Researcher: The target is a ubiquitin-like domain-containing protein from Saccharomycetales: MSEQPKEPKPETEHINIKVTDSSTDVFFKIKKTTQLKKVMDAFCKRTGKDHSALRFLYDGERIRDTDTPASLDIGDNDVIEAHTEQIGGALIY

The starting binder is a nanobody: QVKLEESGGGSVQAGGSLRLSCAASGHISGYYDMGWFRQVPGKEREGVARINSGDGSTWYADSVRDRFTISQDNAKNTVYLQMNSLKLEDTAIYYCTLMSWSKDDVTEARIVWGQGTQVTVSS

The two are predicted to dock like this:
């Protein structure tokens, strides 16, 4: 007869995520099953930026609209970075 | 209007311990957690620890896991950060925070920041 392991410790349904574009930090509480499109839309509305002008990264990988904290294994207090979309050409300083 | 008051900062030798306290006053509505961020001058603030007011679940940054313990009083208006085995790199200004939100699927958290308390670890 097999023994069942103990249940893992309790989890909250919401996690805290910081979204930042290096000048603005916004903290969101989000359920692990909610599509991150909602977070990205809320950040854009809050900062006055266009969705098409930004890409959002978690751990260096681009977030898709249908991703969730659960599907990307995003942990509590993790960071999402918003970066300006690069349009071709070089920047000269 | 919520106000946070930190105490317990100070100087200690490496390997020593300190206990920070943060008392919240004023009316808090909705769901909330309390926690700590820290900032070394010239660097961005980083999260240290948080505790959820409802279920008592905790979170710790990897750099402090197993050395720091966050706890809350039964009244849920005061949180404590027990800092053990302190290292030189723990030197920073420590800020208490209270984050509140609604039960919607996504909510921008409202954040209240304390004034900060200095922690200095010396060899």
């Amino acid at each position: 007869m097999s023994e069942q392991p103990k249940e893992p410790k309790p989890e909250t349904e919401h996690i805290n995520i910081k979204v930042t574009d290096s000048s603005t930090d916004v903290f969101f509480k989000i359920k692990k099953t909610t599509q991150l499109k909602k977070v990205m839309d809320a950040f854009c509305k809050r900062t006055g930026k266009d969705h098409s002008a930004l890409r959002f990264l978690y751990d260096g990988e681009r977030i898709r609209d249908t991703d969730t904290p659960a599907s990307l294994d995003i942990g509590d207090n993790d960071v999402i970075e918003a970066h300006t979309e690069q349009i071709g050409g070089a920047l000269i300083y | 209007q919520v106000k946070l008051e930190e105490s317990g900062g100070g100087s200690v030798q490496a390997g020593g311990s300190l206990r920070l306290s943060c008392a919240a006053s004023g009316h808090i509505s909705g769901y909330y957690d309390m926690g700590w961020f820290r900032q070394v001058p010239g660097k961005e603030r980083e999260g240290v620890a948080r505790i959820n007011s409802g279920d008592g679940s905790t979170w710790y940054a990897d750099s402090v896991r197993d050395r720091f313990t966050i706890s809350q009083d039964n009244a849920k208006n005061t949180v404590y950060l027990q800092m053990n085995s302190l290292k030189l790199e723990d030197t920073a200004i420590y800020y208490c925070t209270l984050m509140s939100w609604s039960k919607d699927d996504v909510t921008e958290a409202r954040i209240v920041w304390g004034q900060g308390t200095q922690v200095t670890v010396s060899s």

Where do they meet?

Modeller: All structures and effects on binding here are computed, and none is measured. Numbering is sequential along each chain, not an antibody scheme. The binder's CDR3 pairs backbone to backbone with the target strand from Phe27 to Lys31 and reaches helical Lys38, Val39 and Arg46. CDR1 meets the target's Lys29, and CDR2 its loop at Asp76 and Asn77.

Researcher: How do you rate changing the binder's glycine 30 to serine and alanine 109 to isoleucine?

Modeller: Most likely very beneficial. In CDR3, Ile109 keeps alanine's backbone hydrogen bond and packing with the target's Phe27, and adds Asn16, Phe28 and Lys29, though the binder's Met99 loses Phe27. Fuller nonpolar packing probably helps, but Ser30, away from the target, is not tested alone. This becomes the template, the design that further changes build on.

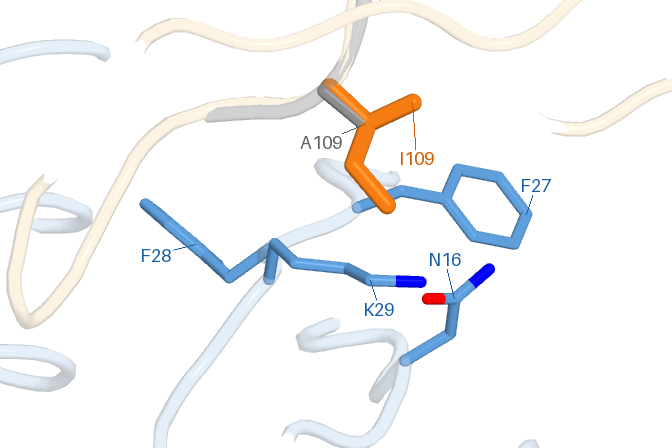
Alanine 109 to isoleucine near target Asn16, Phe27, Phe28 and Lys29, with the old side chain gray, the new orange and target residues blue. Throughout, dashed lines are the polar contacts of just the one model drawn; the text goes by what most predictions agree on, which may be fewer bonds.

Researcher: With tryptophan 101 to tyrosine and isoleucine 109 to phenylalanine, would binding suffer?

Modeller: Yes, it is predicted to. Tyr101 still lies against the target's Lys29, and Phe109 keeps isoleucine's partners. The binder even gains contacts through Asp33 and Met99, so the contacts don't explain the loss.

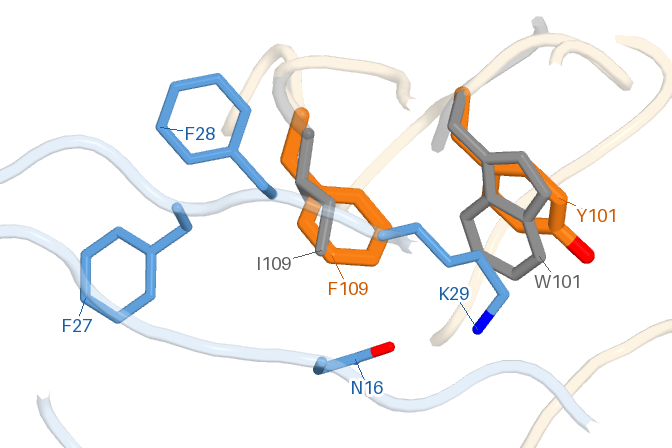
Isoleucine 109 to phenylalanine and tryptophan 101 to tyrosine, near target Phe27 and Lys29.

Researcher: What happens to affinity with tryptophan 59 to phenylalanine, valine 106 to arginine and isoleucine 109 to glycine?

Modeller: Predicted affinity falls sharply, and no reliable complex emerges. In the template, Val106 nestles among the target's Ile30, Lys38 and Val39, where a long cation probably fits badly. Glycine also removes side-chain packing at 109, and phenylalanine shrinks the ring facing the target's Asp76 and Asn77.

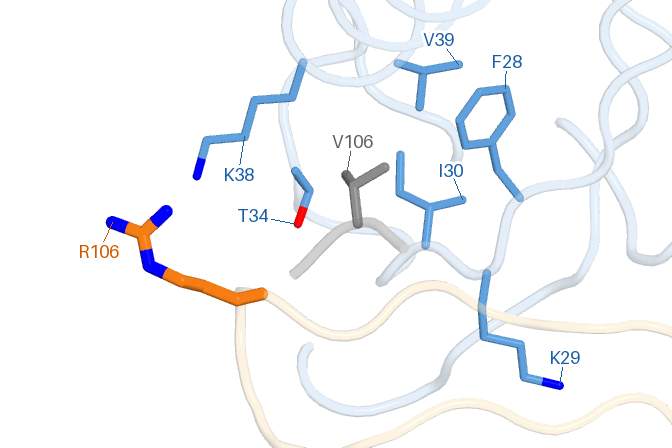
Valine 106 to arginine, overlaid on the template's pose, near target Ile30, Lys38 and Val39.

Researcher: A colleague thinks aspartate 33 to histidine, arginine 50 to phenylalanine and valine 106 to methionine weaken binding. Is that so?

Modeller: The predictions agree, by a wide margin. The binder shifts, losing the salt bridges from Asp33 to the target's Lys29, Arg50 to Asp76 and Asp105 to Lys38. Met106 reaches the target's Phe28 but leaves Val39. The lost charge pairs plausibly contribute.

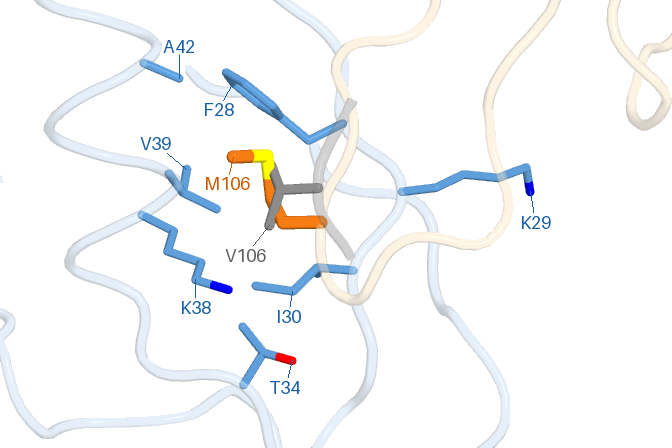
Valine 106 to methionine near target Phe28, Ile30, Lys38 and Val39.

Researcher: Is affinity gained or lost with glutamate 108 to leucine and isoleucine 109 to phenylalanine?

Modeller: Likely lost, heavily, with the binder's placement uncertain. Glu108 rests on the target's Val26 and Phe28 and pairs with Arg46; leucine cannot form that salt bridge. Phe109 appeared earlier in a milder loss, which casts suspicion on the missing acid.

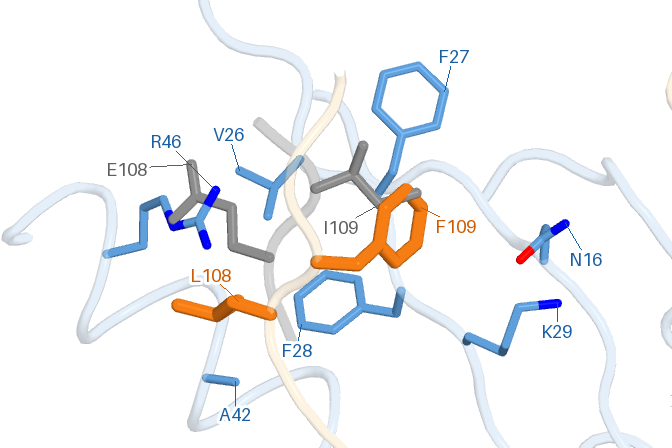
Isoleucine 109 to phenylalanine and glutamate 108 to leucine, near target Phe27, Phe28 and Arg46.

Researcher: Rate aspartate 33 to asparagine, aspartate 105 to leucine and isoleucine 111 to tyrosine.

Modeller: Most likely very harmful, leaving no trustworthy pose. The template's Asp33 pairs with the target's Lys29, and Asp105 with Lys31 and Lys38, so neutral replacements presumably leave these lysines unpartnered. Tyrosine also adds bulk where Ile111 meets the target's Phe27.

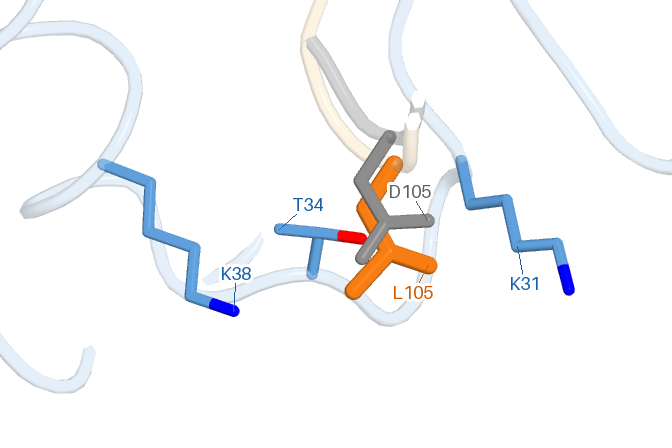
Aspartate 105 to leucine near target Lys31, Thr34 and Lys38.

Researcher: Would aspartate 33 to glycine, isoleucine 109 to proline and isoleucine 111 to tyrosine hurt binding?

Modeller: Yes, severely, in the prediction, and the docking is unresolved. Proline lacks the backbone NH used in strand pairing, so it may disrupt the bond to the target's Phe27. Glycine also gives up the salt bridge to Lys29.

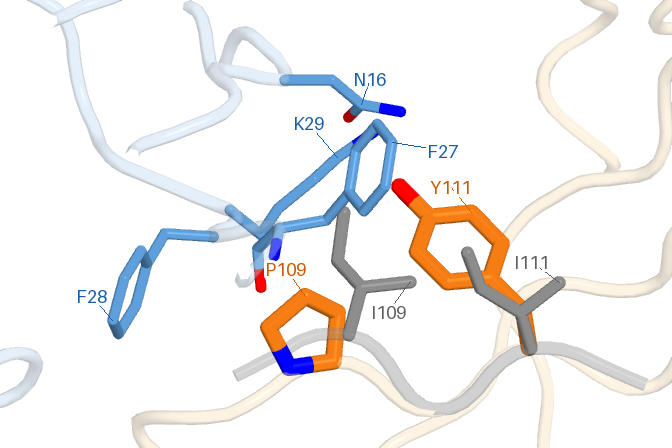
Isoleucine 109 to proline and isoleucine 111 to tyrosine, overlaid on the template's pose, near target Phe27.

Researcher: How does affinity respond to aspartate 33 to leucine, valine 106 to phenylalanine and isoleucine 111 to leucine?

Modeller: Computed affinity drops steeply. Leu111 keeps the target's Phe27, and Phe106 adds Phe28 and Ala42. But Leu33 trades the Lys29 salt bridge for a graze of Asn16, and the binder's Arg50 and Trp59 lose packing. More nonpolar contact apparently fails to compensate.

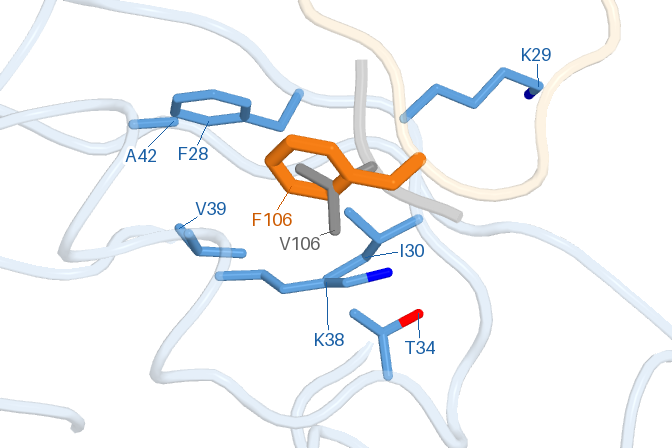
Valine 106 to phenylalanine near target Phe28, Ile30, Val39 and Ala42.

Researcher: My colleague expects poorer binding from lysine 103 to proline, threonine 107 to serine and arginine 110 to lysine. Do you?

Modeller: No, it is predicted to strengthen, and this becomes the template. Ser107 keeps threonine's backbone bond to the target's Lys29, while 103 and 110 have no steady contact before or after. Proline might stiffen CDR3, but the contacts offer no explanation.

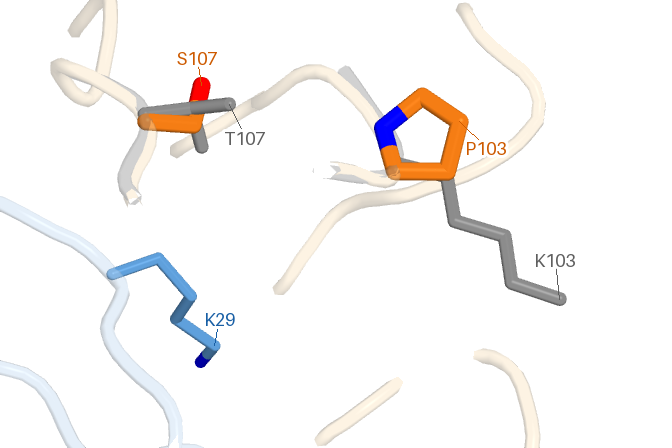
Threonine 107 to serine and lysine 103 to proline, with target Lys29.

Researcher: Assess tryptophan 59 to threonine with aspartate 104 to threonine.

Modeller: Affinity likely falls. In CDR2, Trp59 covers the target's Asp76 and Asn77 and hydrogen-bonds to the Asp76 backbone; the much smaller threonine only brushes Asp76. Position 104 loses its backbone bond to the target's His14. Either loss could matter.

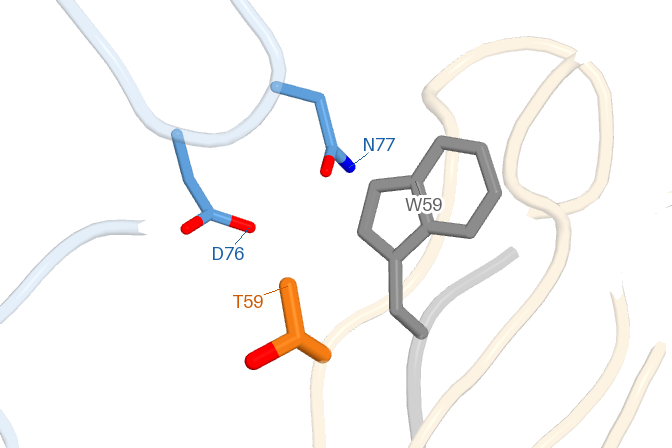
Tryptophan 59 to threonine near target Asp76 and Asn77.

Researcher: What is your rating of arginine 50 to asparagine, aspartate 104 to glutamine and serine 107 to tyrosine?

Modeller: Beneficial, most likely, and it becomes the template. Asn50 gives up arginine's bonds to the target's Asp76 and Asn77, but removes a positive charge beside Lys29, which may ease repulsion. Gln104 and Tyr107 keep their backbone bonds. The binder's Asp33 gains a hydrogen bond to Asn16, and Asp105 a backbone bond to Thr34. No change can be credited alone.

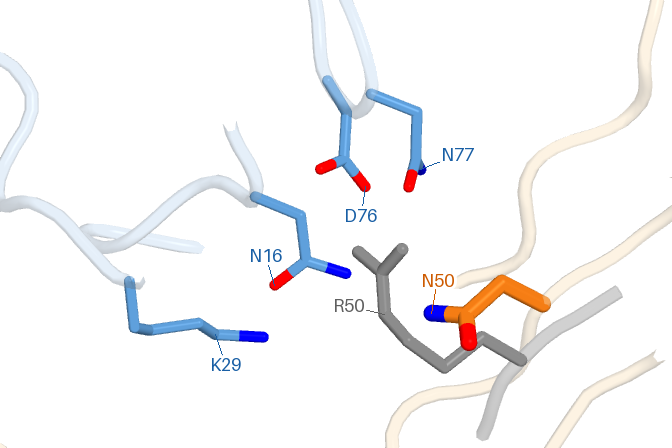
Arginine 50 to asparagine near target Asn16, Lys29, Asp76 and Asn77.

Researcher: Would binding suffer from serine 30 to glycine, tryptophan 101 to phenylalanine and lysine 110 to aspartate?

Modeller: Yes, greatly, according to the model, which finds no dependable pose. Only Trp101 touches the target in the template, at His14 and Lys29. A smaller ring may cover them poorly, though the other changes could affect loop shape.

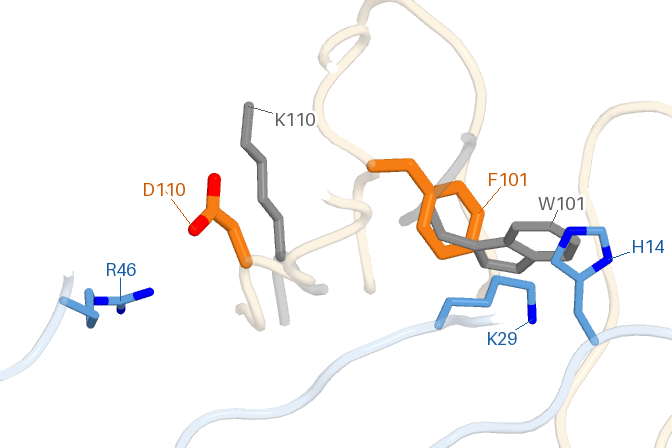
Tryptophan 101 to phenylalanine and lysine 110 to aspartate, with target His14, Lys29 and Arg46.

Researcher: What do aspartate 55 to glutamate, aspartate 105 to leucine and isoleucine 109 to leucine do to affinity?

Modeller: Expected affinity plunges, and the complex is poorly defined. Asp55 only skims the target's Glu11. The likelier costs are Asp105's salt bridges to Lys31 and Lys38, and the loss of isoleucine's strand-favoring branch beside Phe27.

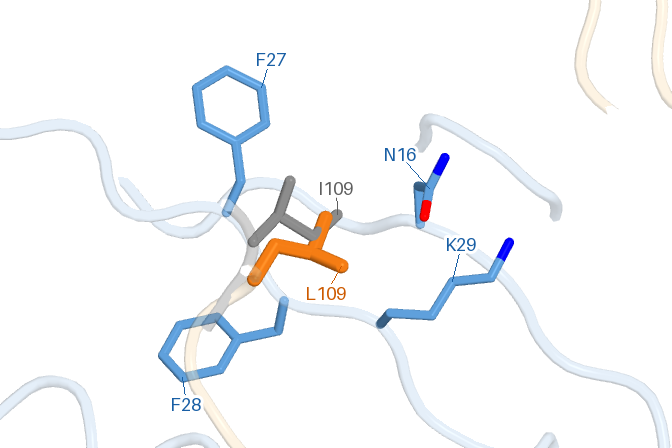
Isoleucine 109 to leucine near target Phe27, Phe28 and Lys29.

Researcher: Is my colleague justified in expecting weaker binding from asparagine 50 to glycine, aspartate 105 to threonine and valine 106 to leucine?

Modeller: Yes, predicted binding is far weaker, with no credible placement. Asn50 has little contact to lose. Threonine is polar but cannot replace Asp105's charge, and leucine may crowd Val106's niche between the target's strand and helix.

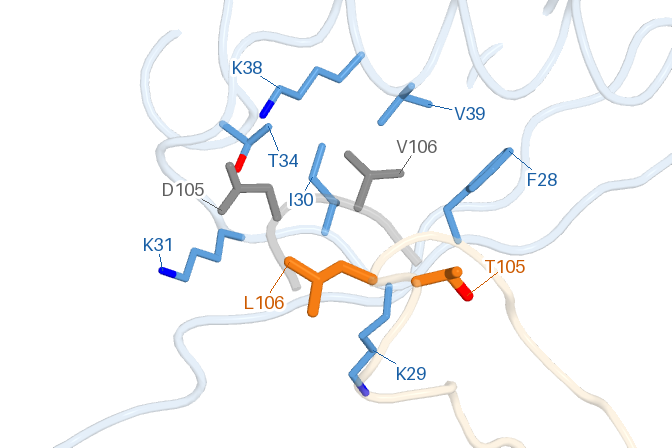
Valine 106 to leucine and aspartate 105 to threonine, overlaid on the template's pose, near target Ile30, Lys31 and Lys38.

Researcher: Gain or loss for proline 103 to valine with tyrosine 107 to methionine?

Modeller: Likely a large loss, with the pose in doubt. Pro103 merely grazes the target's His14, and Tyr107 holds Lys29 through its backbone, as methionine also could. The contacts don't account for this; loop shape might.

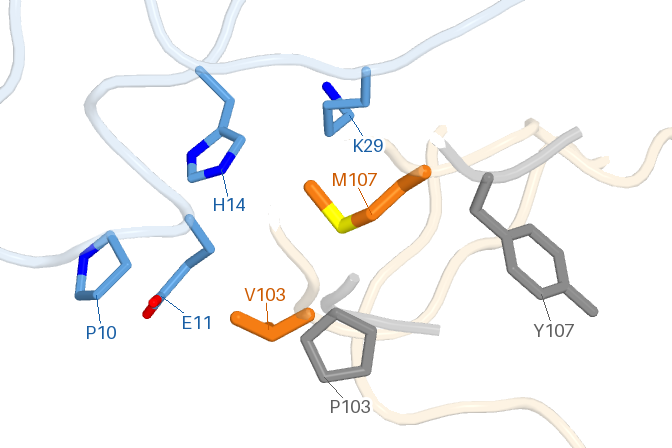
Tyrosine 107 to methionine and proline 103 to valine, near target His14 and Lys29.

Researcher: How would you rate valine 106 to isoleucine with tyrosine 107 to isoleucine?

Modeller: Most likely very harmful; the model cannot place the binder reliably. Val106 fits among the target's Phe28, Ile30, Lys38 and Val39, where even an extra methyl group may be too much. Losing the ring at 107 could also contribute.

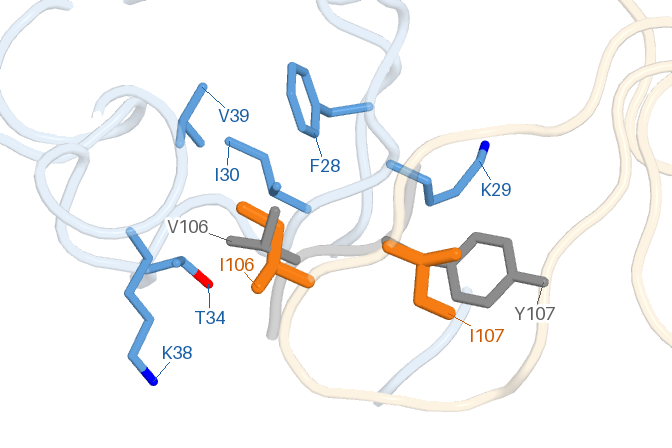
Valine 106 and tyrosine 107 each to isoleucine, near target Lys29, Ile30 and Val39.

Researcher: Would asparagine 52 to serine, serine 57 to asparagine and tryptophan 101 to proline impair binding?

Modeller: Yes, the predicted loss is large and the arrangement uncertain. The CDR2 positions have little or no target contact. Proline removes the ring lying on the target's His14 and Lys29 and constrains the backbone, making it the likeliest cause.

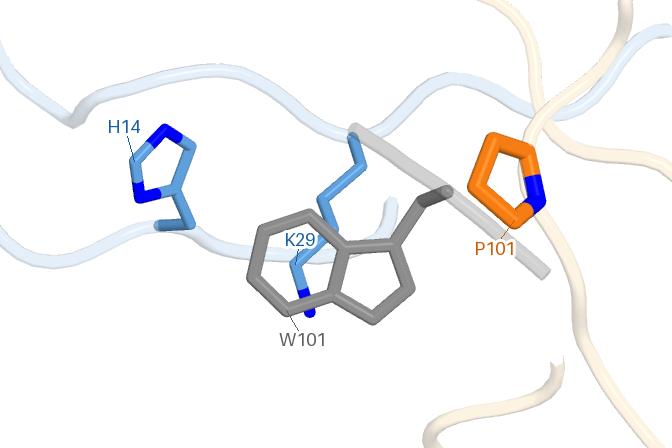
Tryptophan 101 to proline near target His14 and Lys29.

Researcher: Where does affinity go with tryptophan 101 to tyrosine, serine 102 to glycine and tyrosine 107 to serine?

Modeller: Modelled affinity falls. Tyr101 keeps the target's Lys29 but loses His14. Ser107 retains its backbone bond, and 102 stays out of contact. The binder's Gln104 also lets go of His14, and Asp105 of Thr34, suggesting a less well seated loop.

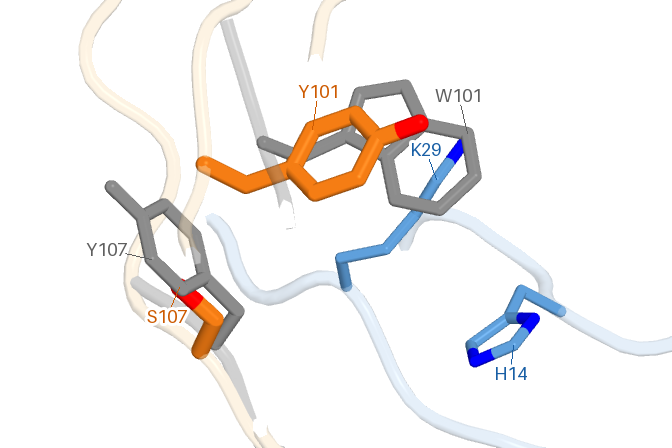
Tyrosine 107 to serine and tryptophan 101 to tyrosine, near target His14 and Lys29.

Researcher: My colleague suspects that serine 57 to asparagine, aspartate 105 to leucine and isoleucine 109 to leucine bind more poorly. Your view?

Modeller: Much more poorly, the predictions say, and no convincing pose forms. Ser57 has no steady target contact. Both leucines recur from an earlier large loss, again implicating the missing acid beside the target's lysines, the reshaped side chain on Phe27, or both.

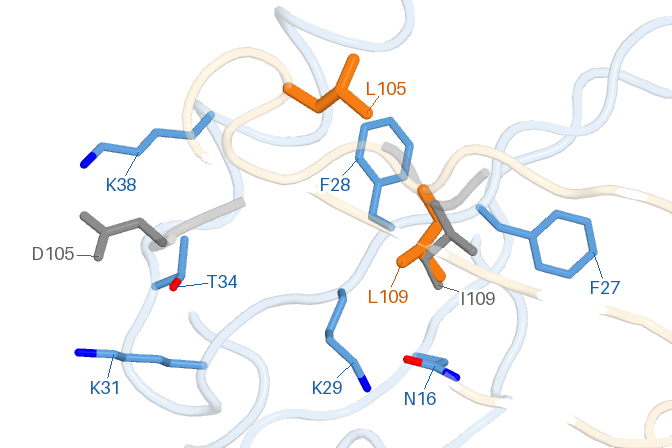
Isoleucine 109 and aspartate 105 each to leucine, near target Phe27, Lys31 and Lys38.

Researcher: Which design is best overall?

Modeller: The template carrying Ser30, Asn50, Pro103, Gln104, Tyr107, Ile109 and Lys110, which has a confidently modelled interface and is predicted to bind far better than the start: QVKLEESGGGSVQAGGSLRLSCAASGHISSYYDMGWFRQVPGKEREGVANINSGDGSTWYADSVRDRFTISQDNAKNTVYLQMNSLKLEDTAIYYCTLMSWSPQDVYEIKIVWGQGTQVTVSS

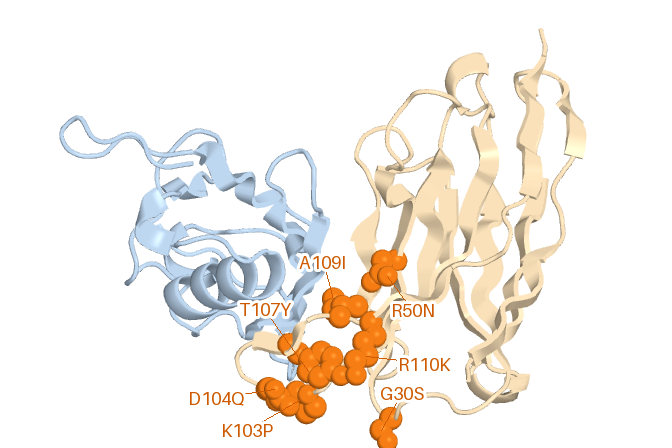
The final complex, with the target pale blue, the binder pale orange and side chains that differ from the start as orange spheres.

Researcher: What does this target want from a binder?

Modeller: The predictions favor a CDR3 paired with the target's strand through the backbones of binder residues 105, 107 and 109. They favor acids facing the target's positive charges: Asp33 at Lys29, Asp105 at Lys31 and Lys38, and Glu108 at Arg46. Packing appears best with compact valine at 106, isoleucines at 109 and 111 against the target's Phe27, and tryptophans at 101 by His14 and 59 by Asn77. Neutral asparagine can serve at 50.

They disfavor neutralizing those acids, enlarging 106, shrinking the tryptophans, or putting proline at 101 or 109. Because the changes come in groups, each single-position preference remains an inference.